The target is the surface-adhesin protein E-like domain-containing protein from Achromobacter.

Target sequence: MKFQLLVVAALLGSSAHAAGWQYITPDHKAAGQFDVDRTSRYGRFATAWAKFEYATAQTLPRTGKAYDLVLTRFLFDCESGRGGVMQNRMYLRGQEQEVLAIPFDVVRSSMLNGLPAASPIQLLMNTACRRPSQAGEPQIE

Starting minibinder sequence: MKLPYELVEIAEILYLQGFDVFFGEKSKAEKQMRKVIKKLRKKKPKSNKEAVKYLLSELRSDPSFSPGSPAILVLEGLEEYFS

This is the structural model for those sequences.
Amino acid sequence: MKFQLLVVAALLGSSAHAAGWQYITPDHKAAGQFDVDRTSRYGRFATAWAKFEYATAQTLPRTGKAYDLVLTRFLFDCESGRGGVMQNRMYLRGQEQEVLAIPFDVVRSSMLNGLPAASPIQLLMNTACRRPSQAGEPQIE
Amino acid sequence: MKLPYELVEIAEILYLQGFDVFFGEKSKAEKQMRKVIKKLRKKKPKSNKEAVKYLLSELRSDPSFSPGSPAILVLEGLEEYFS
């Protein structure tokens, strides 16, 4: 009884809805949400997590594995206003299908691009870039 | 430090996930990129440098991708990294 109650409370307390999620609806394939409380600043760079849920399962082009949810981690250059994708964690009905990551040095040097004008991604970047800076570099999670 | 061979494949998947969110690219360009990635797998490139050169050659000749498209810009950055 007490253990089950603690598990329920922990799950409810970790809900993205309670952490200030904001909706992104860039297309009709996925419902996207940003977790504004899971943003971090590392000097000129910042990171942010988003969740994308697909009504219809998608297929990874390399392996054929199916997924219906992706946790995406962005890397932003707060000086140039460019961004890129650093990690994806992909799930099918709660089961992890694939974890894909690119090292920070590669993303920051080679894979940052301008963001779409007037986009929810620019809002997320601005939010992440306002965070107090912490030492070090973002690590693959 | 050199990227592993699998990292180029990971980058293509992360890039594809960015089309709808990050870049707003048209579904036609996404379909063409998936075709090019399948060709790359059959090509069995021996290095990340070879893989990136192949992808750039395919995209630069494809009318679905303009010279300033996000796909080409990312691949040009990777080509410089591997040079």
């Amino acid at each position: 009884m007490k253990f089950q109650l603690l598990v329920v409370a922990a799950l409810l307390g970790s809900s993205a809805h309670a952490a200030g999620w904001q909706y992104i609806t860039p297309d009709h394939k996925a419902a996207g949400q940003f977790d504004v409380d899971r943003t971090s600043r590392y000097g000129r760079f910042a990171t942010a997590w988003a969740k994308f849920e697909y009504a219809t399962a998608q297929t990874l082009p390399r392996t054929g594995k199916a997924y219906d949810l992706v946790l995406t981690r962005f890397l932003f250059d707060c000086e140039s206003g460019r961004g890129g994708v650093m990690q994806n964690r992909m799930y099918l009905r709660g089961q992890e299908q694939e974890v894909l990551a690119i090292p920070f040095d590669v993303v920051r040097s080679s894979m940052l691009n301008g963001l779409p004008a007037a986009s929810p991604i620019q809002l997320l970047m601005n939010t992440a870039c306002r965070r107090p800076s912490q030492a070090g570099e973002p690590q693959i999670e | 430090m050199k990227l592993p061979y699998e990292l180029v494949e990971i980058a293509e998947i992360l890039y594809l996930q960015g089309f709808d969110v990050f870049f707003g690219e048209k579904s036609k360009a996404e379909k063409q990129m998936r075709k090019v990635i399948k060709k790359l797998r059959k090509k069995k490139p021996k290095s990340n440098k070879e893989a990136v050169k192949y992808l750039l050659s395919e995209l630069r000749s494809d009318p679905s991708f303009s010279p300033g498209s996000p796909a080409i810009l990312v691949l040009e950055g990777l080509e410089e990294y591997f040079s």

All structures and effects on binding here are computed rather than measured, with each outcome reflecting how a structure prediction model rates the interface.

## Variant 1: position 81

With serine in place of Tyr81, predicted binding is weaker. The tyrosine, in binder helix 4, rests on target Val106. Serine is probably too small to cover it, and the variant cannot be placed reliably on the target.

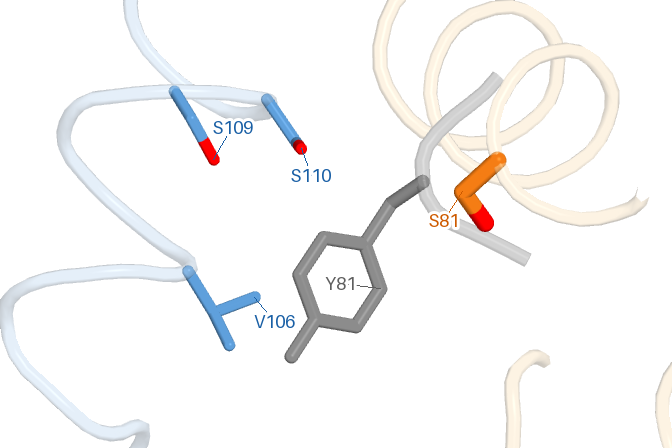
Serine (orange) in place of Tyr81 (gray), overlaid on the earlier pose, with target Val106, Ser109 and Ser110 in blue. The close-ups each come from a single predicted structure, whose polar contacts are dashed; some don't hold up in repeat predictions, and the text doesn't count them.

## Variant 2: positions 59, 70 and 74

Alanine in place of both Leu59 and Pro70, with histidine in place of Val74, ranks worse. In helix 4, Val74 meets target Met111 and Pro70 grazes target Asn113, while Leu59 in helix 3 has no consistent contact. No dependable pose emerges to separate the effects.

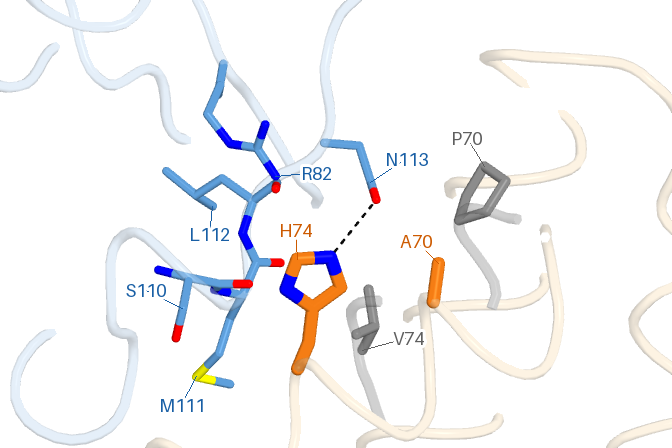
Histidine in place of Val74 and alanine in place of Pro70, near target Ser110, Met111 and Asn113.

## Variant 3: positions 14, 16 and 23

Phenylalanine in place of Leu14, lysine in place of Leu16 and tyrosine in place of Phe23 make a poorer predicted binder. Of these helix 1 residues, only Leu14 is closely engaged, against target Val85, Gln87, Asn88, Leu100 and Ile102. A ring may crowd that site, though the new pose is uncertain.

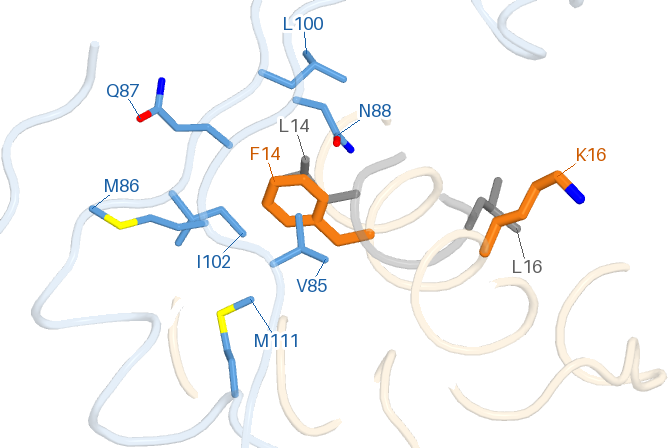
Phenylalanine in place of Leu14 and lysine in place of Leu16, with target Val85, Asn88 and Ile102.

## Variant 4: position 10

Leucine in place of Ile10 is inferior by the score. This helix 1 isoleucine lies against target Leu100 and Ala101. Leucine is equally large and hydrophobic yet yields no reliable pose, suggesting that shape matters here.

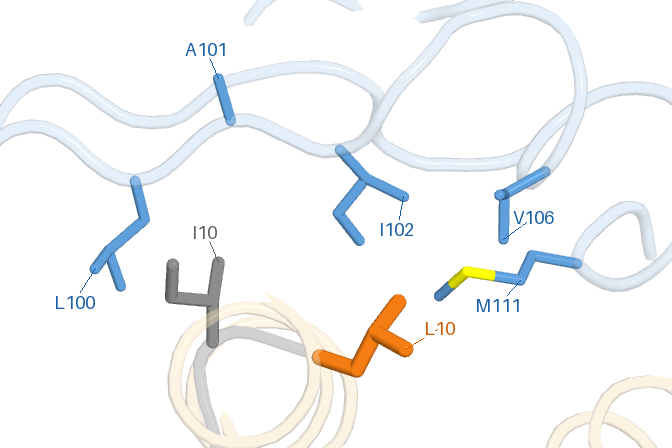
Leucine in place of Ile10, beside target Leu100 and Ala101.

## Variant 5: positions 3, 14 and 23

Alanine in place of Leu3, proline in place of Leu14 and valine in place of Phe23 weaken predicted binding. Leu3, in a loop, touches target Pro103 and Val106. Alanine may fall short of them and proline may distort helix 1, but the modelled complex is too uncertain to tell.

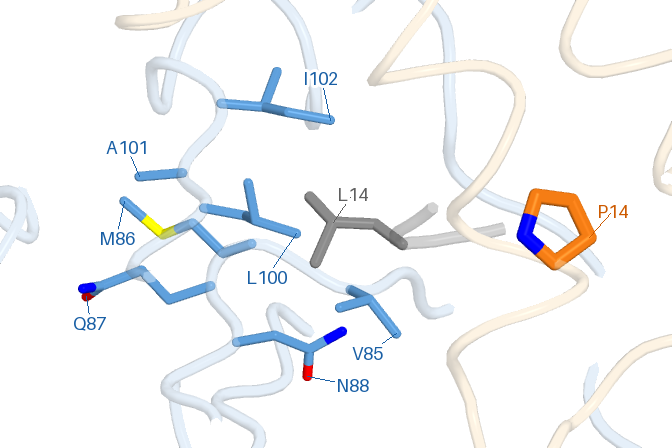
Proline in place of Leu14, overlaid on the earlier pose, with target Val85, Asn88 and Leu100.

## Variant 6: position 30

Threonine in place of Glu30 ranks worse. The glutamate, in helix 2, forms a salt bridge with target Lys29. Neutral threonine cannot supply that charge, which may be why no clear pose results.

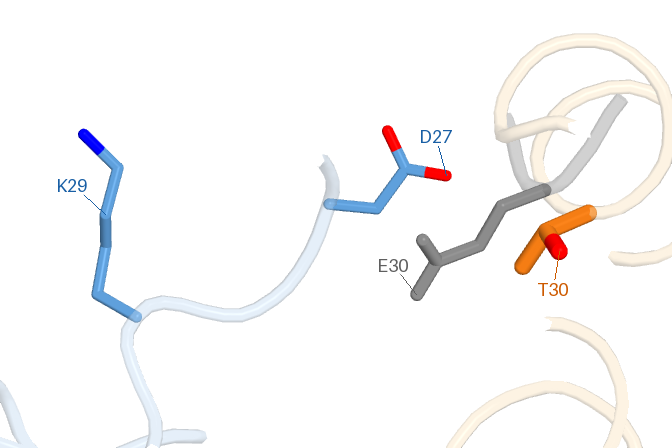
Threonine in place of Glu30, near target Asp27 and Lys29.

## Variant 7: positions 22, 41 and 77

With methionine in place of Phe22, isoleucine in place of Arg41 and aspartate in place of Gly77, predicted binding is weaker. Phe22 in helix 1 nestles against target Phe74, Leu115 and Ile121, while Arg41 and Gly77 hydrogen-bond to target Arg62 and Ser110, respectively. Disturbing any of these could account for the unresolved pose.

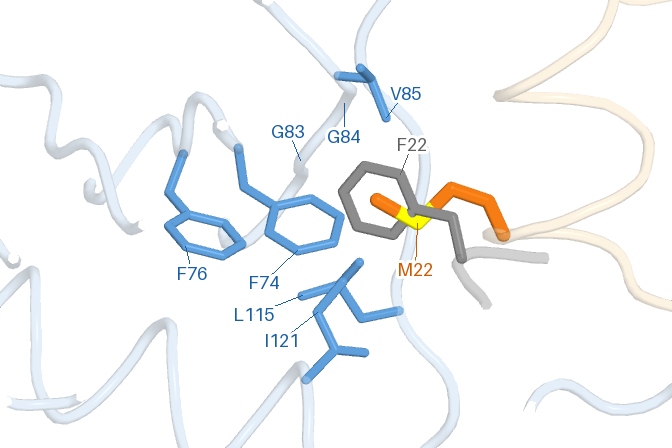
Methionine in place of Phe22, among target Phe74, Leu115 and Ile121.

## Variant 8: position 10

Phenylalanine in place of Ile10 gives a poorer predicted binder. As with leucine, the placement is unreliable. The surface at target Leu100 and Ala101 seems to prefer isoleucine's branching near the backbone to hydrophobic bulk alone.

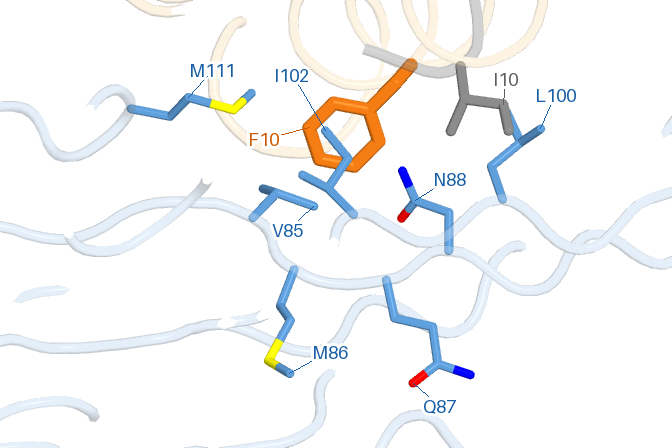
Phenylalanine in place of Ile10, with target Leu100, Ile102 and Met111.

## Variant 9: positions 9, 14 and 34

Methionine in place of Glu9, isoleucine in place of Leu14 and methionine in place of Arg34 together rank worse. Glu9 in helix 1 leans on target Arg62, and Arg34 in helix 2 skims target Thr59 and Pro61. Isoleucine may fit the target's strands less well than Leu14, but without a trustworthy pose the cause stays open.

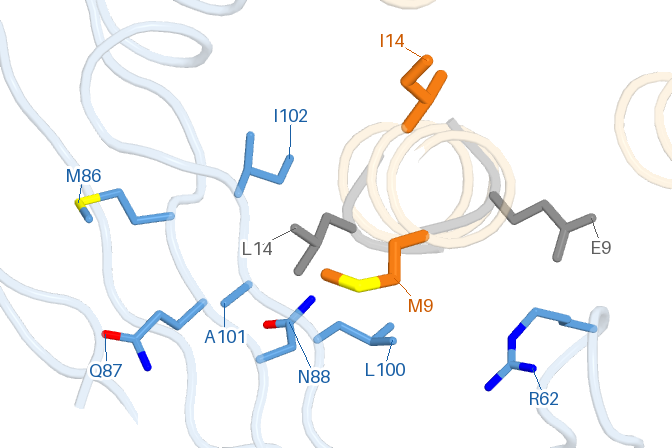
Methionine in place of Glu9 and isoleucine in place of Leu14, with target Arg62, Asn88 and Leu100.

## Variant 10: positions 3, 21 and 78

The variant with phenylalanine in place of Leu3, alanine in place of Val21 and proline in place of Leu78 is inferior by the score. Val21 in helix 1 contacts target Phe52, and Leu78 contacts target Met111. Lost hydrophobic surface or a kink in helix 4 could explain the uncertain placement.

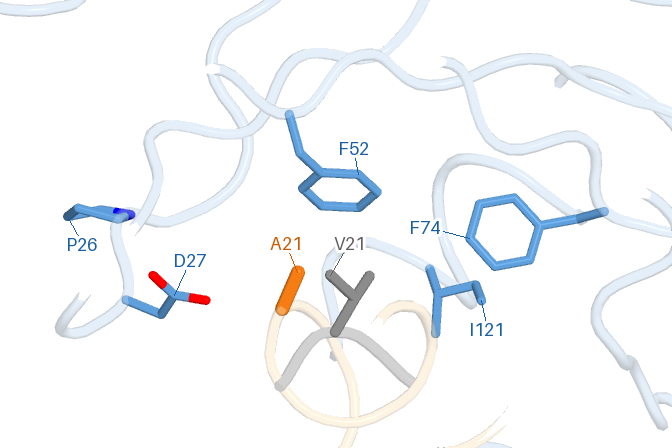
Alanine in place of Val21, near target Phe52 and Phe74.

## Variant 11: positions 7, 14 and 16

Glutamine in place of Leu7, arginine in place of Leu14 and glutamate in place of Leu16 give weaker predicted binding. Leu7 and Leu14 both touch target Ile102, where polar replacements are probably costly to bury. No convincing pose appears, and the starting sequence remains the working design.

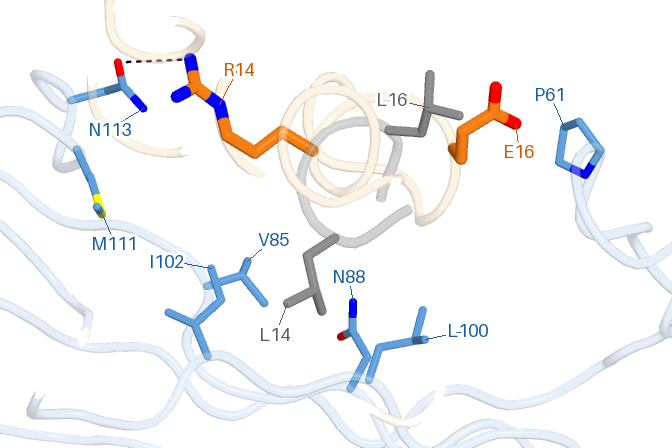
Arginine in place of Leu14 and glutamate in place of Leu16, with target Val85, Leu100 and Ile102.

## Variant 12: position 74

Histidine in place of Val74, on its own, ranks far better and becomes the working design. Histidine keeps the contact with target Met111 and adds a hydrogen bond to the backbone of target Ser110, which valine's side chain cannot make. The binder also shifts, its Glu6 gaining a salt bridge with target Arg62 as its Leu3 leaves target Val106.

Variant 2 contains the same histidine, so its setback probably comes from one or both alanines. A useful mutation can be masked by its companions.

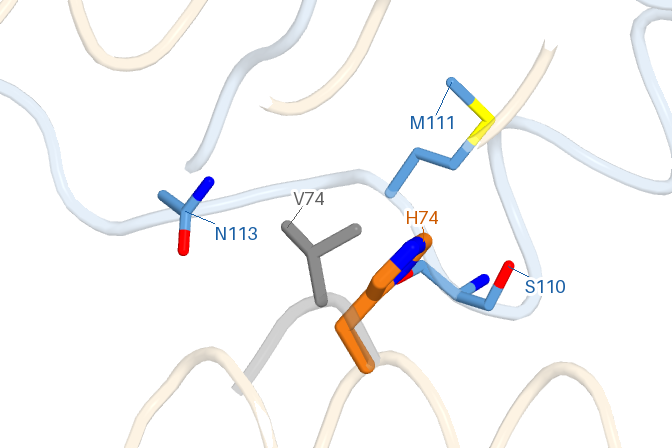
Histidine in place of Val74, beside target Ser110, Met111 and Asn113.

## Variant 13: position 41

With glutamine in place of Arg41, predicted binding is much weaker. In the working design, this helix 2 arginine sits near the like charge of target Arg62, and glutamine touches that residue without the repulsion. The local contacts therefore do not explain the loss. Farther away, binder Phe22 loses target Gly83 and Pro116, which may contribute.

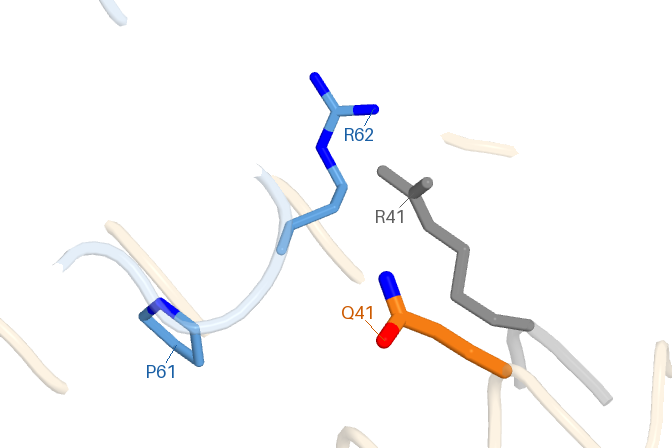
Glutamine in place of Arg41, near target Pro61 and Arg62.

## Variant 14: positions 9, 17 and 70

Leucine in place of Glu9, phenylalanine in place of Gln17 and alanine in place of Pro70 make a better predicted binder, and all three enter the working design. Position 17, in helix 1, trades a hydrogen bond to target Asn88 for packing against target Phe52, Val70, Thr72 and Asn88. Leu9 still touches target Arg62, without glutamate's salt bridge, and Ala70 only brushes target Asn113.

A ring on a largely nonpolar patch is a plausible source of the gain, but it is not tested alone. Since Ala70 is tolerated here, suspicion in variant 2 shifts toward the loss of Leu59, which may support the binder's fold.

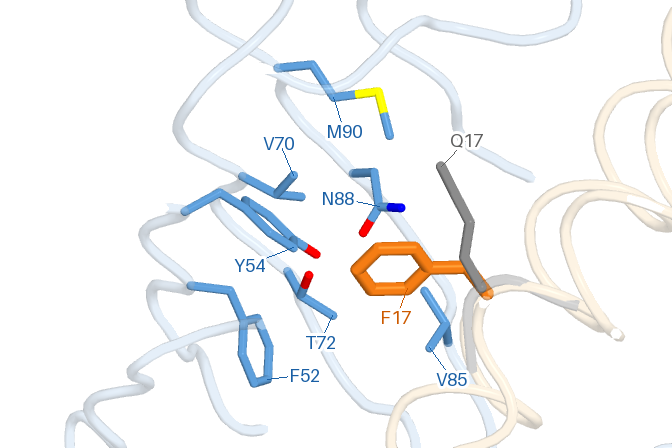
Phenylalanine in place of Gln17, among target Phe52, Val70, Thr72 and Asn88.

## Variant 15: position 22

Asparagine in place of Phe22 ranks worse. The ring spans target Phe74, Gly83, Gly84, Asn113, Leu115, Pro116 and Ile121, whereas asparagine reaches only Pro116 and seems too small and polar for the pocket. Binder His74 and Leu78 also lose target Met111.

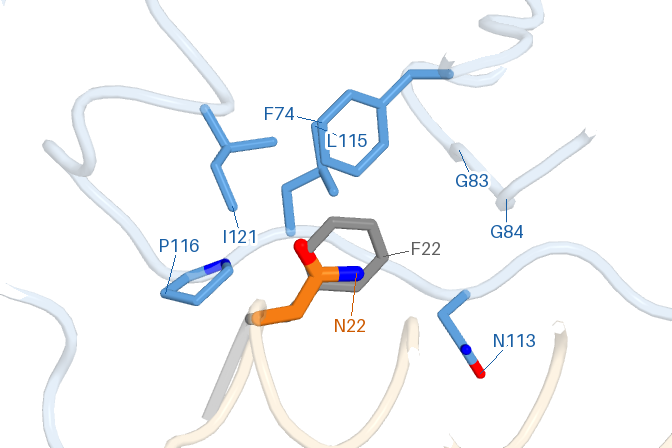
Asparagine in place of Phe22, with target Phe74, Leu115, Pro116 and Ile121.

## Variant 16: position 33

Leucine in place of Met33 leaves predicted binding about the same and is not kept. Both this position and binder Ile37 in helix 2 lose contact with target Pro61, but binder Ile13 picks it up, perhaps compensating.

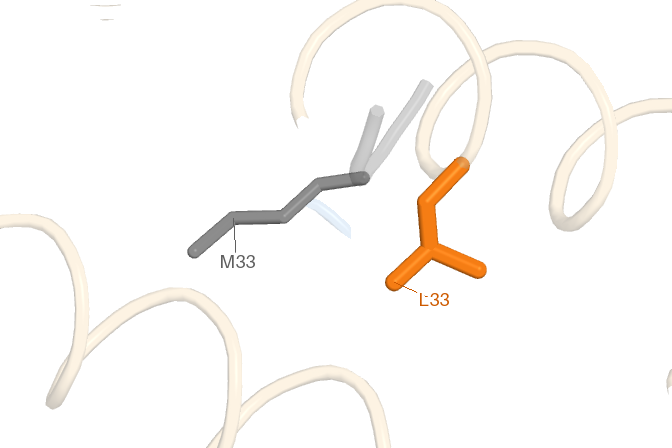
Leucine in place of Met33, with the earlier binder overlaid on the new pose and no target residue near enough to draw.

## Variant 17: positions 15, 20 and 81

Serine in place of Tyr15, asparagine in place of Asp20 and lysine in place of Tyr81 are far inferior by the score. Tyr81 hydrogen-bonds to target Asp105 and lies against target Val106 and Arg108, where lysine would remove the ring and might repel the arginine. In helix 1, Tyr15 hardly reaches the target and Asp20 sits near the like charge of target Asp27. The new pose is unreliable, but a cost at position 81 would agree with variant 1.

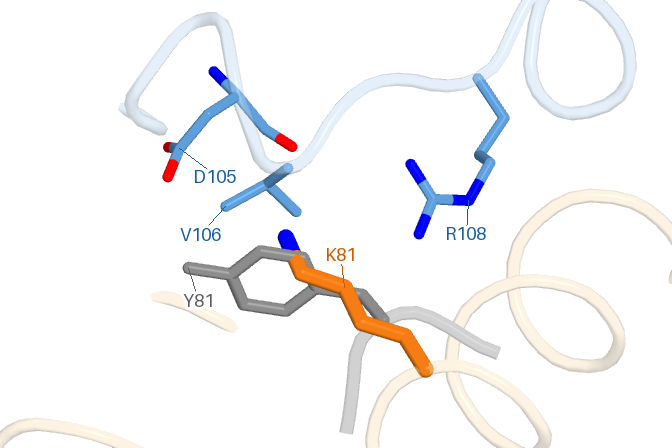
Lysine in place of Tyr81, overlaid on the earlier pose, with target Asp105, Val106 and Arg108.

## Variant 18: position 17

Tyrosine in place of Phe17 makes a much poorer predicted binder. Packing against target Phe52, Val70 and Thr72 disappears, the binder shifts, and tyrosine only grazes target Tyr54 and Asn88. The site apparently has no room or suitable partner for the added hydroxyl.

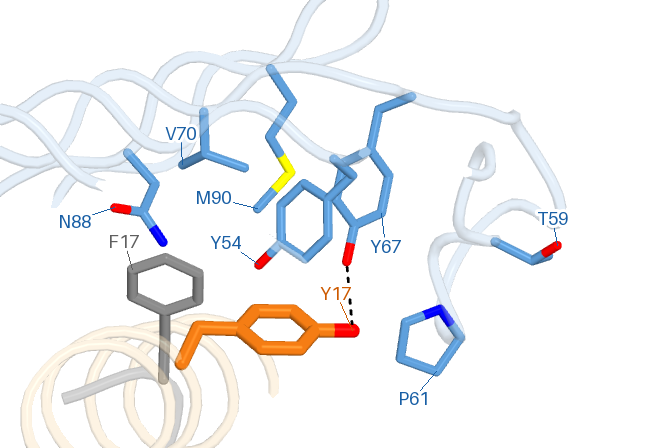
Tyrosine in place of Phe17, with target Tyr54, Val70 and Asn88.

## What the target wants

The best design is variant 14, which carries Leu9, Phe17, Ala70 and His74. It ranks far better than the start, and its interface is predicted with confidence.

Final sequence: MKLPYELVLIAEILYLFGFDVFFGEKSKAEKQMRKVIKKLRKKKPKSNKEAVKYLLSELRSDPSFSPGSAAILHLEGLEEYFS

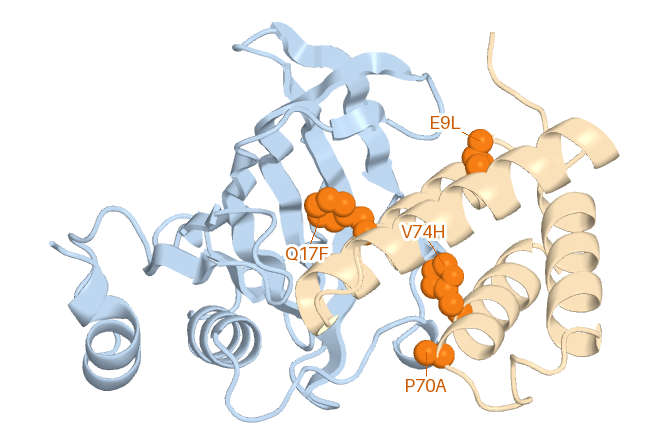
The final complex, with the target pale blue, the binder pale orange and side chains that differ from the start as orange spheres.

The predictions favor a closely fitted hydrophobic face on binder helix 1. Ile10 and Leu14 lie against the strands around target Leu100, Phe17 covers target Phe52 and Val70, and Phe22 fills the pocket by target Phe74 and Leu115. On helix 4 they favor rings that can both pack and hydrogen-bond: His74 by target Ser110 and Met111, although only its packing persists in the final model, and Tyr81 by target Asp105 and Val106. On helix 2 they favor keeping Glu30 and Arg41, the latter hydrogen-bonded to the backbone of target Arg62 in the final model, while position 33 accepts methionine or leucine.

The predictions disfavor leucine or phenylalanine at binder position 10, tyrosine at 17, and small polar side chains at 22 or 81. Replacing Leu14 or putting proline at 14 or 78 also looks unfavorable, though that evidence comes only from combined mutations.